Student: The target is chloroplastic monothiol glutaredoxin-S14 from Arabidopsis thaliana.

Target sequence: ASALTPQLKDTLEKLVNSEKVVLFMKGTRDFPMCGFSNTVVQILKNLNVPFEDVNILENEMLRQGLKEYSNWPTFPQLYIGGEFFGGCDITLEAFKTGELQEEVEKAMCS

Starting binder: DEEDLSLEEKQFVKDKQALQVELILMAIQIRRAVFAAAERNGIGDEDAEGITKATVDAKEAEAYAALYDR

Here is the predicted structure of the unmutated complex.
């Protein structure tokens, strides 16, 4: 059965829109619990991007619901302006090209 | 993977999980509201964090108390 009930989907929609940049990760920004999550945290800190971090290891319903919501099977998951941006590899590539910086600036100015 | 849990215990776990997701959202909404008010009133970030934590902690305690009364 789907982990993504209508009520959970509604809550997740509110959650991804709760701040301009939201990072769903393993661990917290101060204590990442996997290297992929740590990488995204360091990129965001390097760019001095304000973001909300949400530790999905503490809640399996949240973890599984987000996989269905984003249609992406792994963490971290970065949301910018309420839209799924990508995981670690996509975020790192966008950082290298400057695209990440542009997307974040756009979300911050809207 | 809790194969030994009763149906009632499985439902309680699900109810607690759902509550926790709602509390995560609530905490973010409270923080946003407190920091917006702090900015309008010239209140510093450290004080705003303290108000946020106190408010969230109280609301979480209330929610868990209601859950365990079920």
């Amino acid at each position: 059965a789907s982990a993504l009930t209508p009520q959970l989907k509604d809550t997740l929609e509110k959650l991804v829109n709760s701040e301009k940049v939201v990072l769903f990760m393993k661990g917290t920004r101060d204590f990442p619990m996997c290297g992929f999550s740590n990488t995204v945290v360091q990129i965001l800190k390097n760019l001095n991007v304000p973001f909300e971090d949400v530790n999905i290891l503490e809640n399996e319903m949240l973890r599984q619901g987000l996989k269905e919501y984003s249609n992406w099977p792994t963490f971290p998951q970065l949301y910018i302006g309420g839209e799924f941006f990508g995981g670690c590899d996509i975020t790192l590539e966008a950082f290298k090209t400057g695209e990440l910086q542009e997307e974040v600036e756009k979300a911050m100015c809207s | 993977d809790e194969e030994d849990l009763s149906l009632e215990e499985k439902q309680f776990v699900k109810d607690k999980q759902a509550l926790q997701v709602e509390l995560i959202l609530m905490a973010i909404q409270i923080r946003r509201a407190v920091f917006a008010a702090a900015e309008r009133n010239g209140i510093g970030d450290e004080d705003a964090e303290g108000i946020t934590k106190a408010t969230v902690d109280a609301k979480e305690a209330e929610a868990y108390a209601a859950l365990y009364d079920r």

Every structure and binding outcome here comes from computation rather than experiment.

How does a candidate with E22S, I28Y and R31H, all in the binder's first helix, fare?

Tutor: It scores below the starting design, which stays. Originally, E22 hydrogen-bonds to target T11 and rests against it, I28 lies against target S18 and E52, and R31 has no lasting contact. The edited binder cannot be placed reliably, so its contacts are uncertain, and no single edit can be blamed.

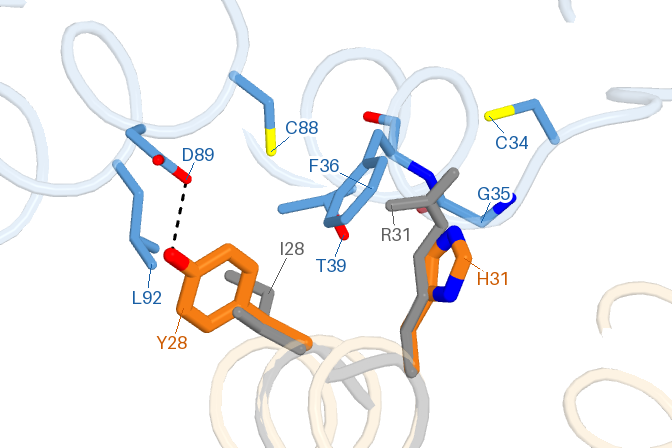
I28Y and R31H, with the old binder overlaid on the new pose, old side chains gray, new ones orange and target residues, including C34, F36 and D89, blue. Throughout, dashed lines are the polar contacts of just the one model drawn; the discussion ignores those that don't recur across predictions.

Student: What about R32H, in the same helix?

Tutor: The score is about level, so R32 stays. Both side chains hydrogen-bond to the backbone of target S18. Histidine also touches and hydrogen-bonds to target E19, and binder I24 meets target L15, but these additions bring no clear benefit.

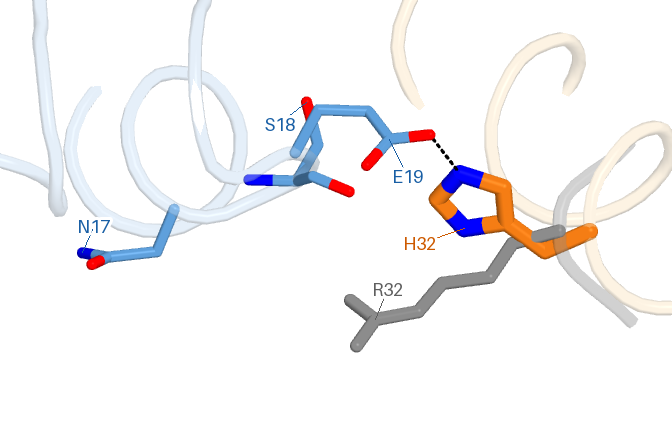
R32H beside target N17, S18 and E19.

Student: And D1S, in the loop at the binder's N-terminus?

Tutor: The modelled interaction gets stronger, making this the best design so far. The edit removes a negative charge, but neither aspartate nor serine keeps in touch with the target, so the contacts don't explain the gain.

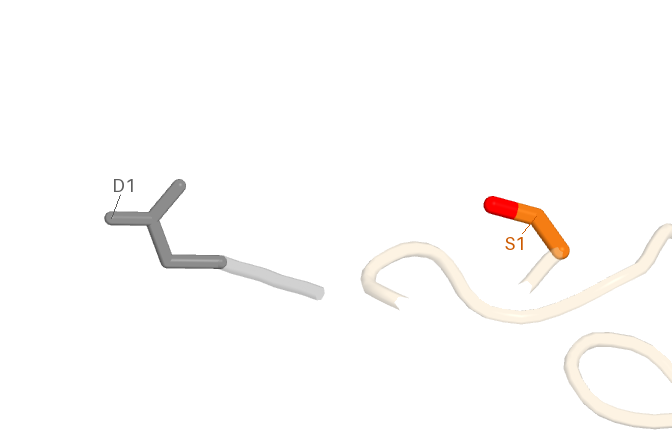
D1S, with the old binder overlaid on the new pose and no target residue near enough to draw.

Student: With S1 carried forward, what do A18L and R32K in the first helix do?

Tutor: This candidate scores far above the best design so far, and both edits are kept. A18 reaches only target M61, whereas the longer leucine also lies against target Q7 and L8. K32 preserves arginine's hydrogen bond to the target S18 backbone and settles against target E19. Meanwhile, binder E22 loses its hydrogen bond and packing with target T11. Leucine plausibly helps by covering the nonpolar surface around L8 and M61, but the paired edits must share the credit.

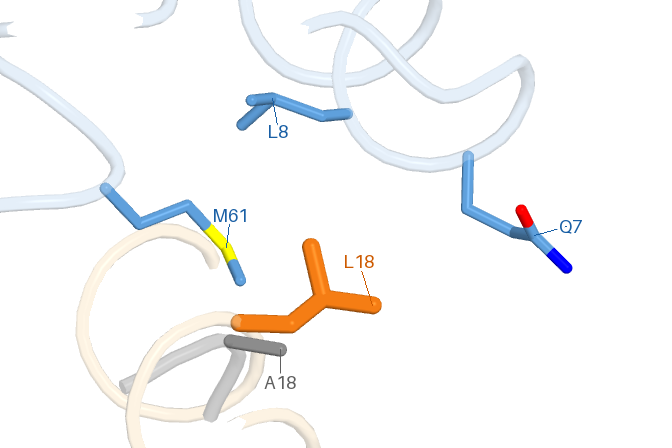
A18L with target Q7, L8 and M61.

Student: One helical turn earlier, what comes of the binder edit K14L?

Tutor: Little changes in the score, and the edit is set aside. The lysine only grazes target M61, while leucine sits against it, a suitable pairing of nonpolar side chains. However, binder Q17 loses its hydrogen bonds to the backbone of target E60 and M61, which may offset that packing.

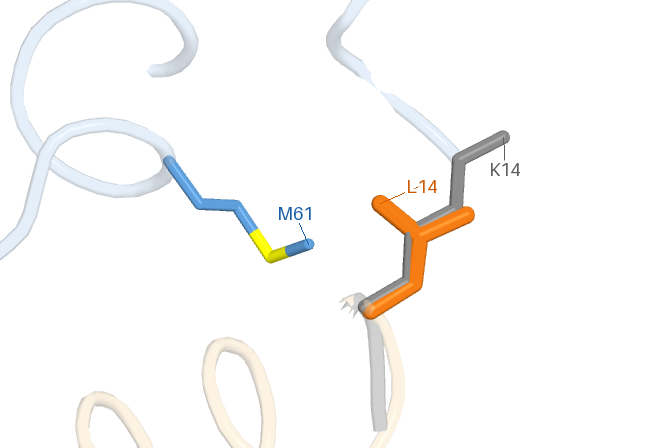
Binder K14L beside target M61.

Student: Suppose I28V shortens that first-helix side chain?

Tutor: It roughly ties with the best design so far, so I28 remains. Valine rests against target E52 just as isoleucine does. Binder I24 and L25 pick up target L15 and T11, respectively, while binder Q17 loses its bond to the target E60 backbone. Isoleucine's extra carbon appears dispensable.

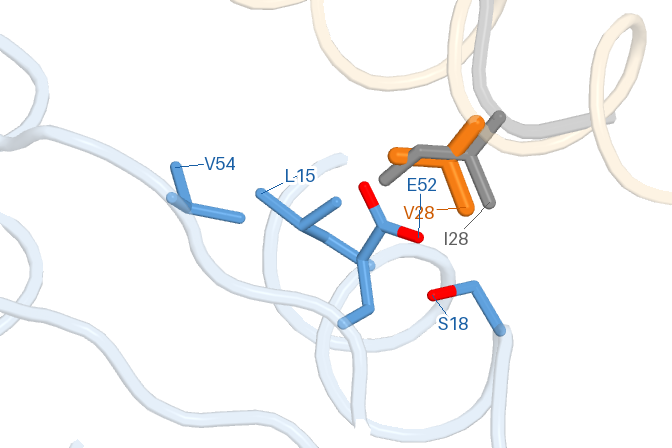
I28V among target L15, S18, E52 and V54.

Student: How about K14L and R31K in the binder's first helix, with D47E in its second?

Tutor: The modelled interaction is about as strong as before, and none is kept. L14 again lies against target M61, and K31 forms a salt bridge to target E52 that arginine lacks. Position 47 has no stable contact either way. Binder Q17 again loses its bonds to the target E60 and M61 backbone, perhaps cancelling the gains.

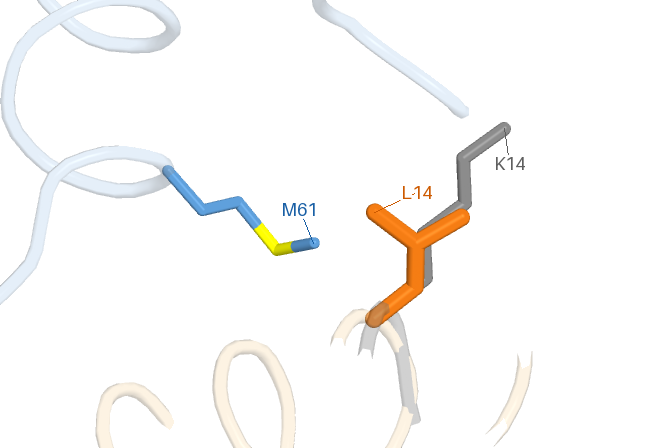
The K14L edit of this combination, with target M61.

Student: What if Q20E puts a negative charge on the first helix?

Tutor: The score hardly moves, so Q20 stays. Glutamine and glutamate both hydrogen-bond to target N59, suggesting that either polar group can serve. Binder Q17 loses the same backbone bonds here too, so their loss need not bring a clear penalty.

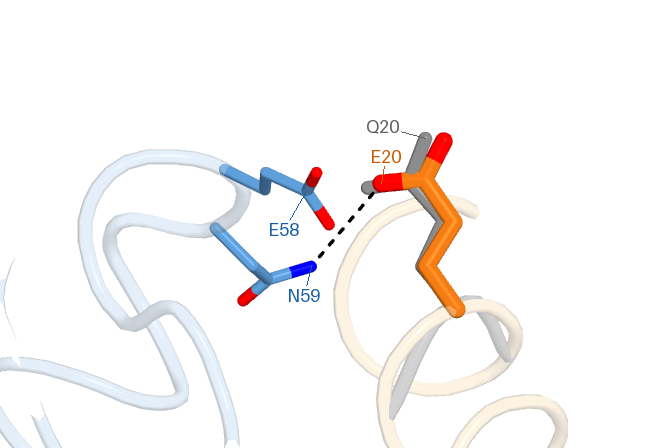
Q20E near target E58 and N59.

Student: And L25Q, further along that helix?

Tutor: That candidate is inferior by the score, and L25 is retained. Both residues lie against target K14 and L15, but a polar amide is probably a poorer partner for the target's leucine and the hydrocarbon stem of its lysine. Elsewhere, binder E22 regains packing with target T11, and binder Q17 loses its bond to the target E60 backbone. Touching the same neighbours does not guarantee the same predicted strength.

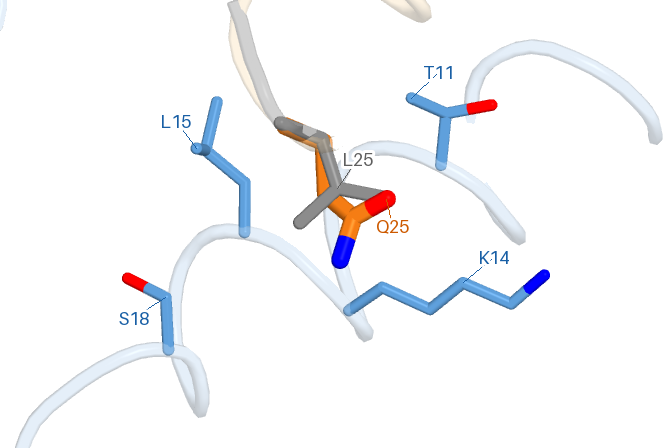
L25Q with target T11, K14, L15 and S18.

Student: What happens with E2F in the binder's opening loop, plus L7P and K14L in its first helix?

Tutor: The candidate scores slightly above the best design so far and replaces it, with all three edits. Positions 2 and 7 have no persistent target contact before or after. L14 rests on target M61, which lysine only brushes, and this time binder Q17 keeps its bonds to the target backbone. Since K14L alone is neutral, the small gain belongs to the combination, and the contacts leave the roles of F2 and P7 unexplained.

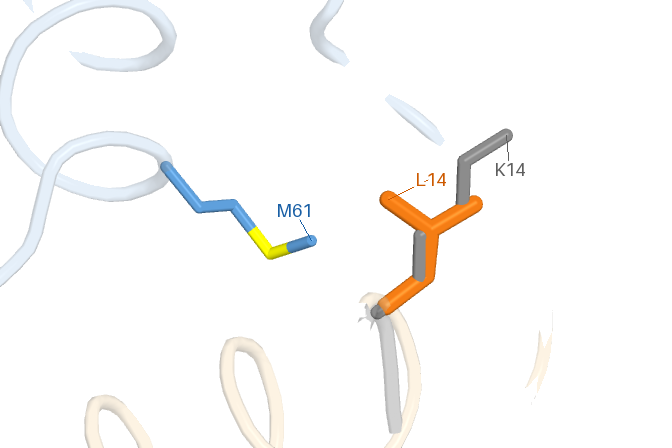
Binder K14L in this candidate, alongside target M61.

Student: Building on that design, what does E22Q do in the first helix?

Tutor: It leaves the score essentially unchanged and is not adopted. Either side chain only skims target T11, which may be why removing the charge matters little. Binder Q17 loses its bond to the target M61 backbone without evident cost.

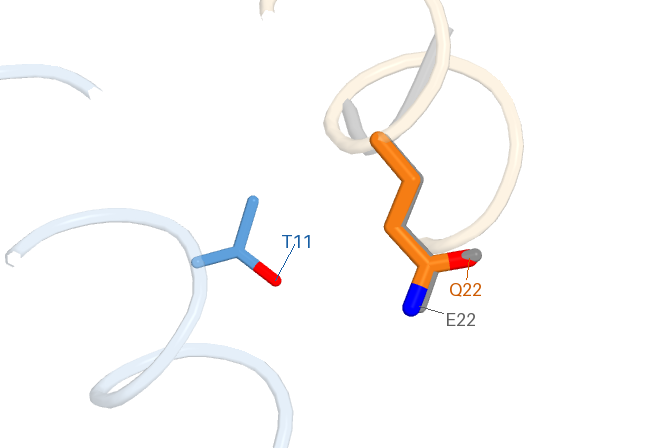
E22Q next to target T11.

Student: Back at binder position 20, how does Q20L compare?

Tutor: The modelled interaction gets weaker, so glutamine stays. Leucine's side chain cannot hydrogen-bond and scarcely reaches target N59. Binder Q17 gains a hydrogen bond to N59 but loses its bond to the target M61 backbone. With glutamate tolerated and leucine penalized, position 20 seems to need a polar partner for N59.

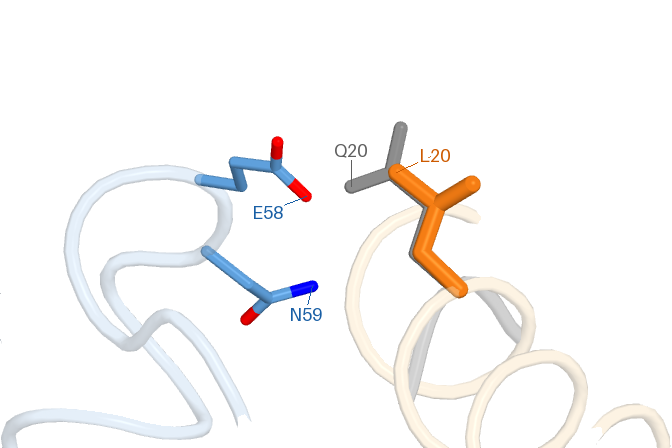
Q20L near target E58 and N59.

Student: What about an aromatic ring in the first helix, with I28F?

Tutor: It comes out about even, and I28 stays. Isoleucine touches target E52, while phenylalanine also spreads over target L15, S18 and V54. Binder I24 gains target L15 and V54, and binder R31 forms a salt bridge to E52. But binder L18 loses target M61, and binder K32 no longer lies against target E19. The ring may simply trade packing in one place for packing in another.

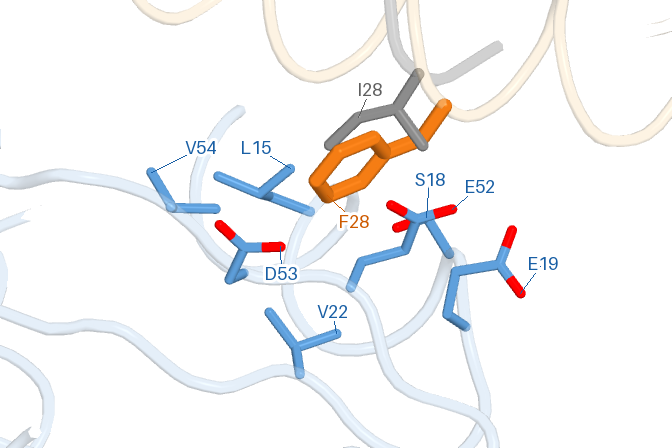
I28F amid target residues including L15, S18, E52 and V54.

Student: And a positive charge at that position, with I28R?

Tutor: This scores below the best design so far and is dropped. Arginine keeps isoleucine's contact with target E52, reaches target E19 and forms salt bridges with both. Binder I24 and L25 also gain packing, but binder L18 loses target Q7, and binder K32 loses its packing with E19. Arginine may compete with K32, or the salt bridges may not repay the cost of stripping water from the charges. Either could explain why uncharged valine and phenylalanine are tolerated.

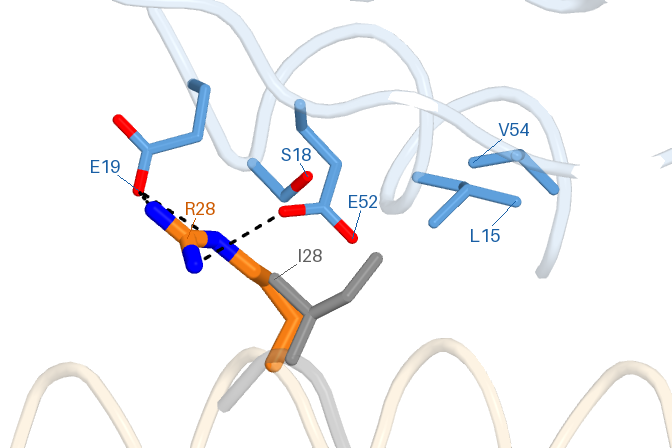
I28R with target L15, S18, E19, E52 and V54.

Student: Which design is best overall?

Tutor: The one carrying D1S, E2F, L7P, K14L, A18L and R32K. It is far superior to the start by the score, and its interface is predicted with confidence.

Final sequence: SFEDLSPEEKQFVLDKQLLQVELILMAIQIRKAVFAAAERNGIGDEDAEGITKATVDAKEAEAYAALYDR

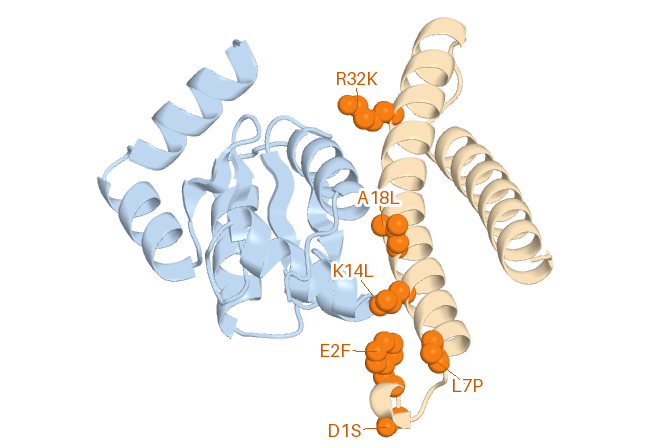
The whole final complex, with the target pale blue, the binder pale orange and side chains that differ from the start as orange spheres.

Student: So what does this target want from a binder?

Tutor: The predictions favor a helix with a nonpolar face bordered by polar partners. Binder L18 covers target Q7, L8 and M61, binder V21 meets target L8 and L62, and binder L25 lies against target K14 and L15. Binder L14 adds contact with M61, though it brings no gain alone. At binder position 28, beside target E52, isoleucine, valine and phenylalanine score alike.

Among the binder's polar residues, position 20 favors a hydrogen-bonding partner for target N59. Q17 bonds to the target's N59 to M61 stretch, and K32 bonds to the target S18 backbone and forms a salt bridge with target E19. Q17 and V21 are never edited, so their importance is inferred from contacts alone.

The predictions argue against glutamine at binder position 25, leucine at 20, arginine at 28, and the combination of E22S, I28Y and R31H. They also caution against assuming that an added contact or salt bridge will strengthen the modelled interaction.